The target is a bacterial phosphoenolpyruvate carboxykinase (ATP).

Target sequence: MFLTADAFGVLPPVSRLTAEQAMFHFVSGYTSKLAGTERGITEPQATFSTCFGAPFMLLHPQKYAEMLKERIQKHSSVVYLLNTGWTGGPYGIGSRLKISYTRRMVKAILNSEFDKIKFETEPFFGLSIPTNLGDLPKEIFNPVNTWKDKDSYRKYAENLKNKFDDNIKKMNVKF

Starting minibinder sequence: QNFSFFQYSALRKAHNFLRALEIQPEENGGEDEEDLKELYEDLVIELERDFGVSKKDARKFLKEEKKIDEKEEKELRNQ

The predicted pose of the binder on its target:
């Protein structure tokens, strides 16, 4: 289970990753820096911490990504990306996704509940997302359905995707 | 504490995730506090099951990282 915080409100709260997507998100290490946590930060900022900021990176990130892929394939593991953050808009417009919803999703992962749930692919990041989970509101799983302004969602999502692409290019990593 | 590469990466991500949740303002703080405690325990379980980090070592790591973050926040306010 990979964990991230998206203050722009564009990433799904939970998604099921392919091995290649798991390599991508592991190497990228995306999260948001929160306002007031660092000098000069007044609004959330995207940050990328290669391999989740591990201090013992003795090898190129590509090698660690390959080791992760081998672990997933050897154990037939299912990898989830769990995102907490904003819904209905970015920081300042939307609201924080309820912690009780995030807790429910973690329990579903731990109890293998997603094995029996239908998934679909959302068009902005190509992530496989569940269509439902228990009593949770169905719209929360695909963030575009929570934004009043769909065109604004597309712009924020494209901006984040470009930041992902730029960061991966700088690392000279191939999936 | 000597963690493997993947253990350290998972521990850092759990810490950052919990920190991001703690910043959310809520009028009904009692409900959020209980949900956050339960989420914390579920993440400790996941770290043990998926990454082989003992619950004791995971709790110790998360506690120490929280102390470091609280120290940094205090320094930012004093600027």
């Amino acid at each position: 289970m990979f964990l991230t915080a998206d203050a722009f409100g564009v990433l799904p709260p939970v998604s099921r990753l392919t091995a290649e997507q798991a390599m991508f998100h592991f190497v990228s290490g995306y999260t948001s820096k929160l306002a007031g946590t660092e000098r000069g930060i007044t609004e959330p900022q995207a940050t990328f911490s290669t391999c989740f900021g591990a201090p013992f990176m003795l090898l190129h990130p590509q090698k660690y990504a390959e080791m992760l892929k081998e672990r997933i394939q050897k154990h037939s593991s299912v990898v989830y990306l769990l995102n907490t953050g904003w819904t209905g808009g970015p920081y300042g417009i939307g609201s924080r996704l309820k912690i009780s919803y995030t807790r429910r999703m973690v329990k579903a992962i731990l109890n293998s509940e997603f094995d029996k749930i239908k998934f679909e692919t959302e068009p902005f990041f190509g992530l496989s997302i569940p269509t439902n989970l228990g009593d949770l509101p169905k719209e929360i799983f695909n963030p575009v359905n929570t934004w009043k302004d769909k065109d604004s969602y597309r712009k924020y999502a494209e901006n984040l995707k470009n930041k992902f692409d730029d960061n991966i290019k700088k690392m000279n990593v191939k999936f | 504490q000597n963690f493997s590469f993947f253990q350290y990466s998972a521990l850092r991500k759990a810490h950052n995730f919990l920190r991001a949740l703690e910043i959310q303002p809520e009028e009904n703080g009692g409900e959020d506090e209980e949900d956050l405690k339960e989420l914390y325990e579920d993440l400790v379980i996941e770290l043990e099951r998926d990454f082989g980090v003992s619950k004791k070592d995971a709790r110790k790591f998360l506690k120490e990282e929280k102390k470091i973050d609280e120290k940094e926040e205090k320094e930012l306010r004093n600027q």

All structures and effects of substitutions here are inferred from a model's predictions, not measured.

Trial 1 is K13T/F17I, and predicted binding is greatly reduced. In the starting binder's first helix, Lys13 hydrogen bonds to the backbone of target Leu3 and Tyr30, while Phe17 sits among target Leu3, Thr4, Leu82, Thr84 and Thr102. The variant cannot be placed reliably on the target, so its contacts are unknown. Both new side chains are shorter and beta-branched, which may cost reach and helix stability, but this trial cannot separate their effects.

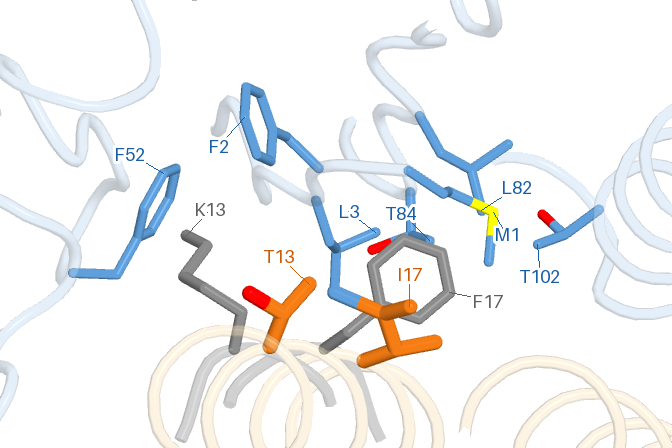
K13T/F17I near target Leu3, Phe52, Leu82 and Thr84, with old side chains in gray, new ones in orange and target residues in blue. Only one of the repeated predictions is pictured each time, with dashes for its possible hydrogen bonds; the text goes by what most predictions agree on, which may be fewer bonds.

Trial 2 makes L76N in the starting design and leaves predicted binding unchanged. Leu76, in the binder's third helix, rests against the target's loop residue Glu38, whereas the polar asparagine finds no lasting partner. That contact appears to contribute little, and leucine stays.

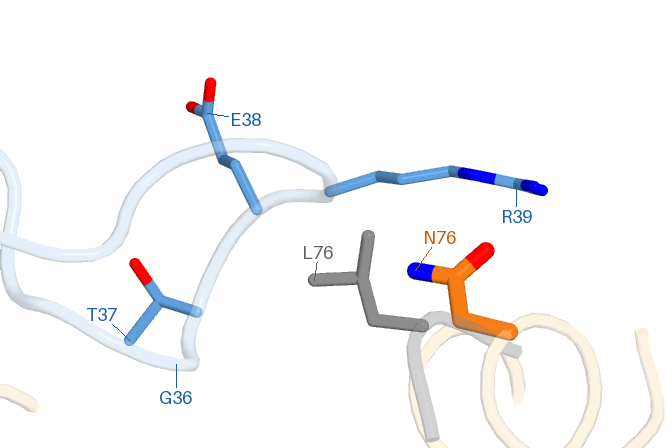
L76N beside the target loop from Gly36 to Arg39.

With L36K in trial 3, predicted affinity is about the same. Leu36 in the binder's second helix only grazes target Ile99, and lysine lies more fully against it, presumably through its hydrocarbon stem. Meanwhile, binder Lys13 loses its hydrogen bonds to target Leu3 and Tyr30. The changes may offset each other, or neither may matter much. The starting design is retained.

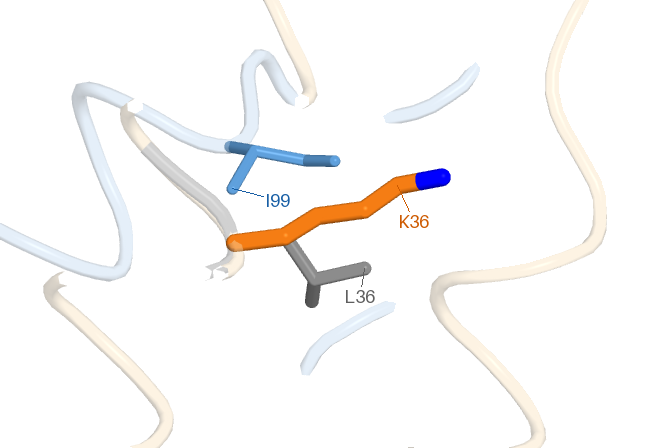
L36K next to target Ile99.

Trial 4 is K13Q, and predicted binding is improved. The binder's new glutamine keeps lysine's hydrogen bond to the backbone of target Leu3 and its contact with Phe52. It gives up target Tyr30 and Thr4 and picks up Phe2. A neutral amide plausibly suits these nonpolar neighbors because it can satisfy the strand's backbone without burying a positive charge. K13Q is carried forward.

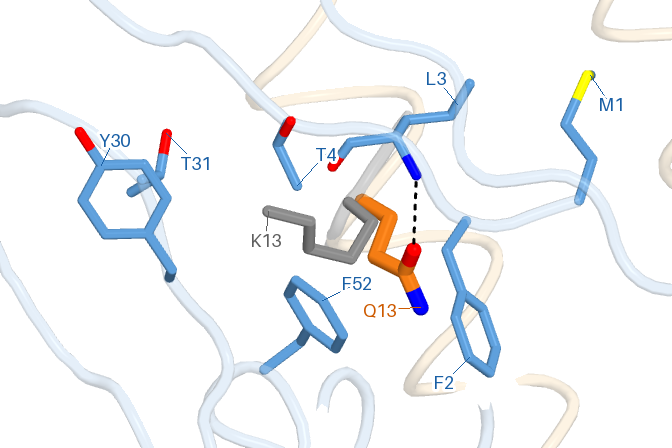
K13Q among target Phe2, Leu3, Thr4, Tyr30 and Phe52.

Trial 5 adds L39I/E46W, and predicted affinity increases. Both positions lie in the binder's second helix. Leu39 touches target Val106, while Ile39 meets Thr102 and Arg103 on the same target helix. Trp46 keeps glutamate's contacts with target Met1 and Leu110 and also reaches Leu3. A broad aromatic ring should suit that hydrophobic patch better than a carboxylate, although neither substitution is tested alone. Elsewhere, binder Arg19 gains contact with target Thr37, and binder Leu21 with target Thr102. Both substitutions join K13Q in the best design so far.

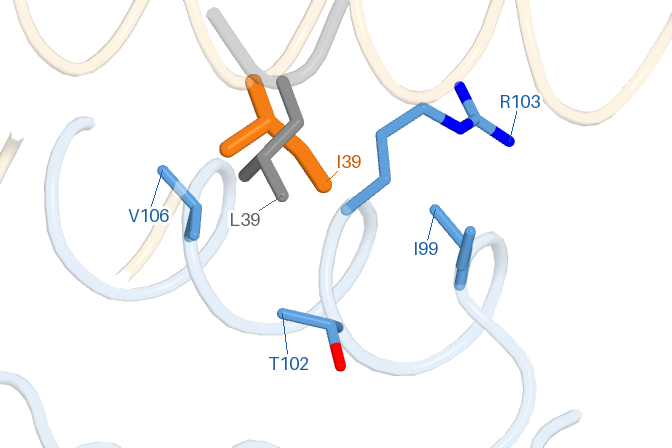
L39I facing target Ile99, Thr102, Arg103 and Val106.

In trial 6, L76Y leaves predicted binding essentially unchanged. Binder Leu76 now touches target Glu38 and Arg39, and tyrosine keeps only Arg39. Binder Leu21 and Ile23 also lose their respective contacts with target Thr102 and Leu34. The larger ring seems to offer nothing extra against this charged loop, and it is not kept.

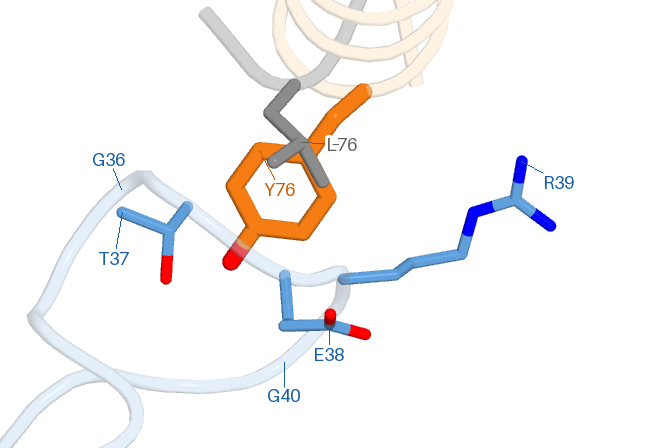
L76Y alongside target Thr37, Glu38 and Arg39.

Trial 7, P25V, makes the binder more likely to bind, by the model. Direct contacts hardly explain this: Pro25 only brushes target Arg96, and Val25 only brushes target Ile99. Nearby, however, binder Gln24 gains a hydrogen bond to target Arg96, and binder Leu21 shifts from target Thr102 to Ile99, while binder Arg19 leaves target Thr37. Proline restricts the backbone and lacks an amide hydrogen, so replacing it may let the end of the first helix settle more favorably. P25V is carried forward.

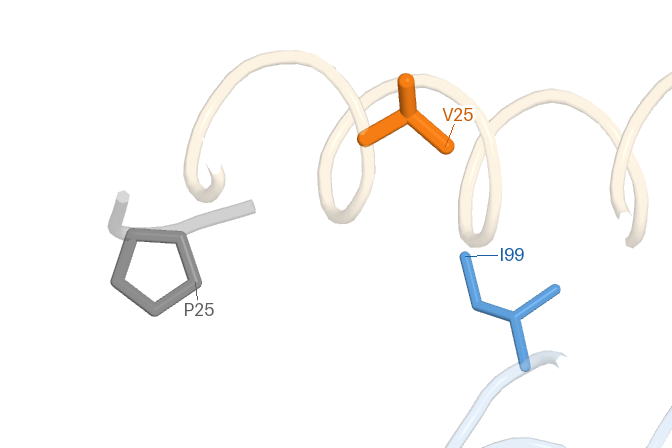
P25V near target Ile99, with the old binder laid onto the new pose.

Trial 8 is F6L/D42S, with no appreciable change in predicted affinity. Binder Phe6 lies against target Phe26, Met67, Leu68 and Arg71, of which leucine retains Phe26 and Met67. Binder Ser42 loses aspartate's salt bridge to target Lys107 and scarcely reaches Val106 and Leu110. Binder Phe5 and Tyr8 also change partners, and the backbone of binder Asp50 gains a hydrogen bond to target Arg71. These adjustments may compensate for the losses. Neither substitution is kept.

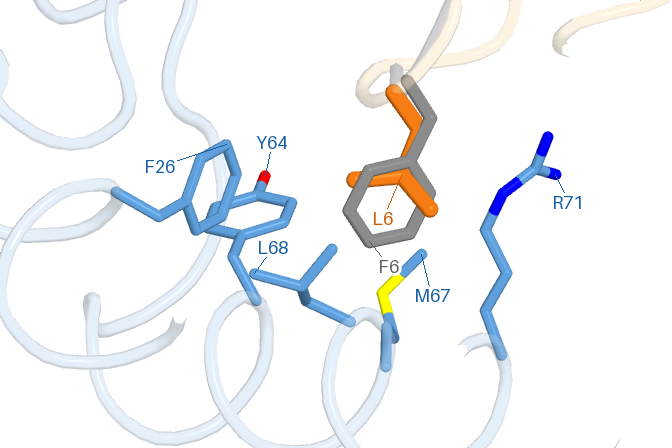
F6L beside target Phe26, Met67, Leu68 and Arg71.

Predicted binding is unchanged by Y8L in trial 9. Tyr8 in the binder's first helix covers target Ala54 and Pro55, whereas leucine meets Phe56 in the same loop. Binder Phe5 moves with it, trading target Phe26 and Ala54 for Gly53 and Phe56. This nonpolar loop seems to accept more than one arrangement of hydrophobic side chains. Tyrosine stays.

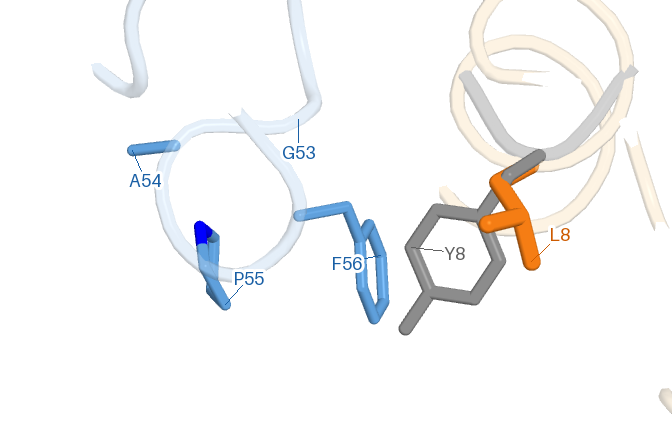
Y8L against the target loop from Gly53 to Phe56.

Trial 10 is D69S, and the modelled likelihood of binding holds steady. Neither aspartate nor serine at this position in the binder's third helix makes a persistent contact with the target, which fits the lack of effect. The substitution is dropped.

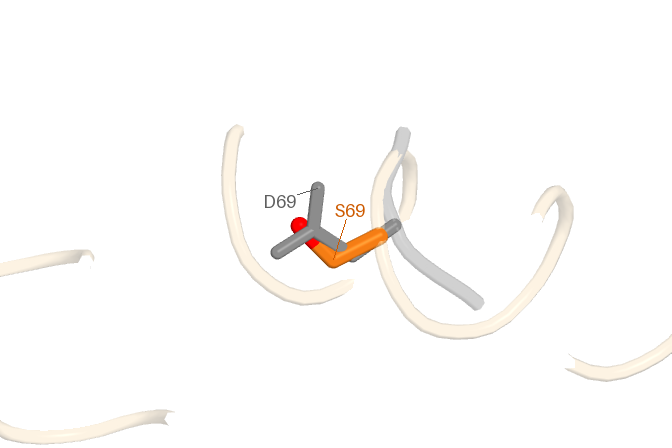
D69S, with no target residue close enough to be drawn.

Trial 11 pairs R12Y/I23T, and predicted affinity stays level. In the binder's first helix, Arg12 skims target Phe52 and Gly53, and tyrosine likewise only skims Phe52. Binder Ile23 leans on target Leu34, while the smaller, more polar threonine makes just glancing contact with Leu34, Thr37 and Arg96. Both positions appear peripheral, and the best design so far stands.

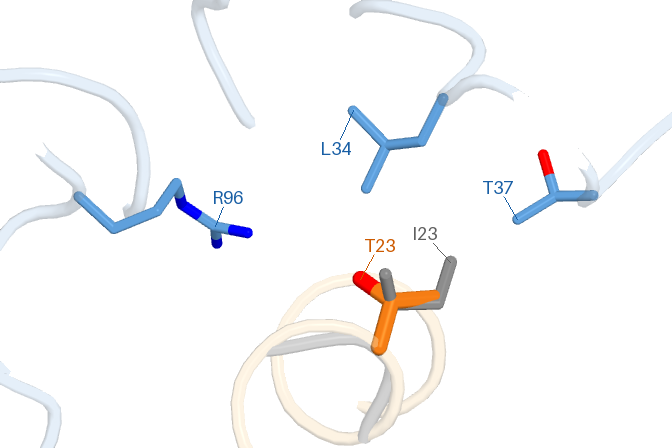
I23T near target Leu34, Thr37 and Arg96.

In trial 12, S9R leaves predicted binding about where it was. Binder Ser9 touches target Phe26 and hydrogen bonds to the backbone of Cys51. Arginine bonds to the backbone of Phe26 instead and stretches along Phe26, Cys51 and Phe52. A helical turn away, binder Gln13 loses its contact with target Phe2 and its hydrogen bond to Leu3, so the longer side chain may gain at its neighbor's expense. Serine is retained.

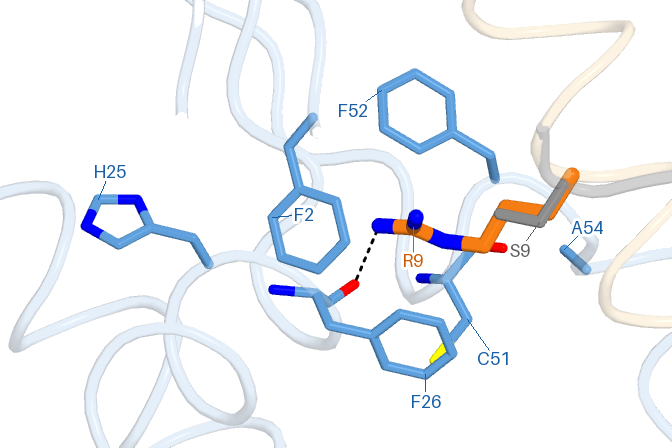
S9R among target Phe26, Cys51 and Phe52.

Trial 13 is Q13D/L76Q, and predicted binding is unchanged. Binder Asp13 loses target Phe2 but preserves the contacts with Leu3 and Phe52, including the hydrogen bond to the Leu3 backbone. Binder Gln76 keeps leucine's contacts with target Glu38 and Arg39 and adds a hydrogen bond to the Arg39 backbone. Unless the substitutions offset each other, position 13 need not be neutral, and glutamine's advantage over lysine may lie in its shorter length or lack of positive charge. The pair is not adopted.

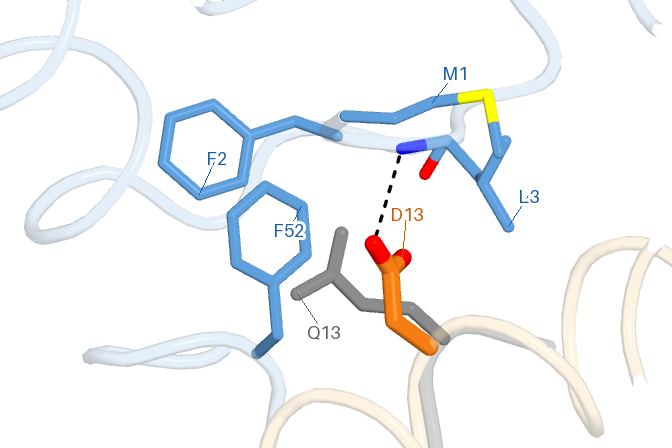
Q13D beside target Met1, Phe2, Leu3 and Phe52.

With E38D/D42I in trial 14, the binder is about as likely to bind, by the model. Binder Asp38, though shorter than glutamate, maintains the salt bridge to target Arg103. Binder Ile42 keeps the contacts with target Val106 and Leu110 but cannot pair with Lys107, and binder Phe5 and Tyr8 again shift along the target loop around Gly53. Together with trial 8, this suggests that the Lys107 salt bridge is dispensable. Neither substitution is carried forward.

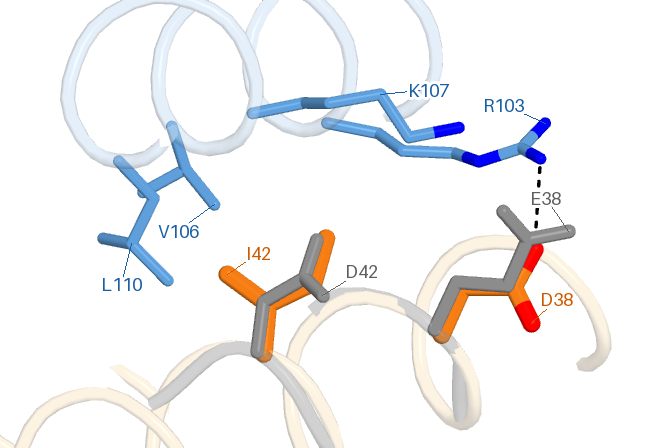
E38D/D42I facing target Arg103, Val106, Lys107 and Leu110.

Trial 15 is F6I/F17M, and predicted affinity decreases. Binder Ile6 retains only target Arg71, losing the hydrophobic Phe26, Met67 and Leu68. Binder Met17 still reaches target Leu3, Leu82 and Thr84, but not Thr102. The backbone hydrogen bond from binder Ala20 to target Arg96 also disappears, as does the contact of binder Leu43 with target Leu3. The loss of either aromatic ring could be responsible, and both phenylalanines stay.

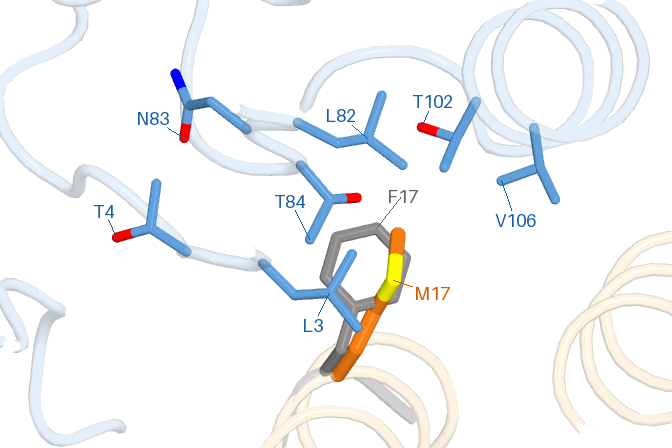
F17M among target Leu3, Leu82, Thr84 and Thr102.

Trial 16 makes F17I alone, and predicted binding is sharply reduced. Binder Ile17 keeps target Leu3 and Thr84 and adds Thr4, but loses Leu82 and Thr102. Binder Ala20 and Leu43 again lose their links to target Arg96 and Leu3, and new contacts elsewhere do not make up the difference. The short, branched side chain probably cannot fill the space that the flat ring occupies, unsettling the surrounding interface. This substitution could by itself account for trial 1, although the effect of K13T remains unknown. Phe17 is retained.

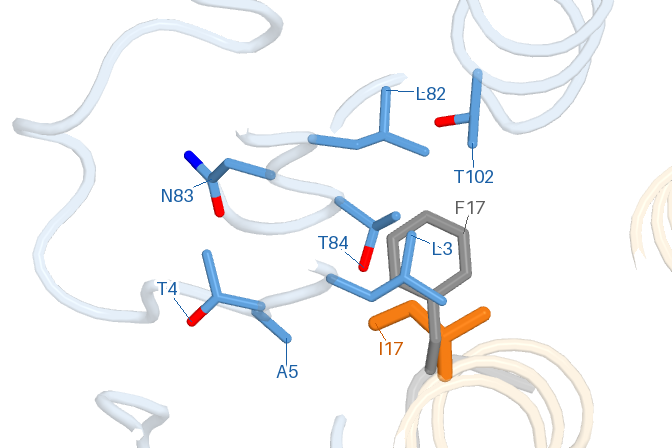
F17I among target Leu3, Thr4, Leu82, Thr84 and Thr102.

The best design overall is that of trial 7, which carries K13Q/P25V/L39I/E46W. Its predicted binding is greatly improved over the start, and its interface is modelled with confidence.

Final sequence: QNFSFFQYSALRQAHNFLRALEIQVEENGGEDEEDLKEIYEDLVIWLERDFGVSKKDARKFLKEEKKIDEKEEKELRNQ

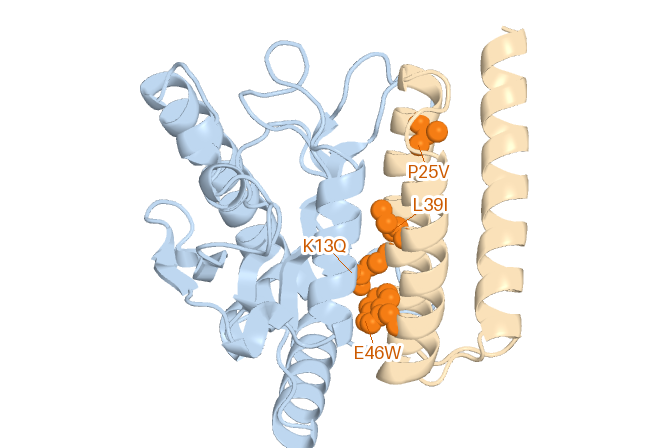
The whole final complex, with the target in pale blue, the binder in pale orange and the K13Q/P25V/L39I/E46W side chains as orange spheres.

Against this target, the predictions favor an interface carried by the binder's first two helices. The clearest preference is for phenylalanine at binder position 17, set among target Leu3, Leu82, Thr84 and Thr102. Position 13 favors a polar side chain that bonds to the backbone of target Leu3, with glutamine preferred to lysine and aspartate apparently tolerated. Binder Trp46, over target Met1, Leu3 and Leu110, and binder Ile39, against target Thr102 and Arg103, are favored as a pair. Valine is preferred to proline at position 25, probably for its effect on neighboring residues.

Around this core, the favored design lays binder Phe5 and Phe6 on the hydrophobic surface around target Phe26 and pairs binder Asp35 and Glu38 with target Arg103, although no trial isolates their contributions. Binder positions 8, 9, 12, 23, 36, 42, 69 and 76 accept the substitutions tried with no predicted gain. The predictions argue against lysine at 13, proline at 25, the combination of isoleucine at 6 with methionine at 17 and, most strongly, isoleucine in place of the aromatic ring at 17.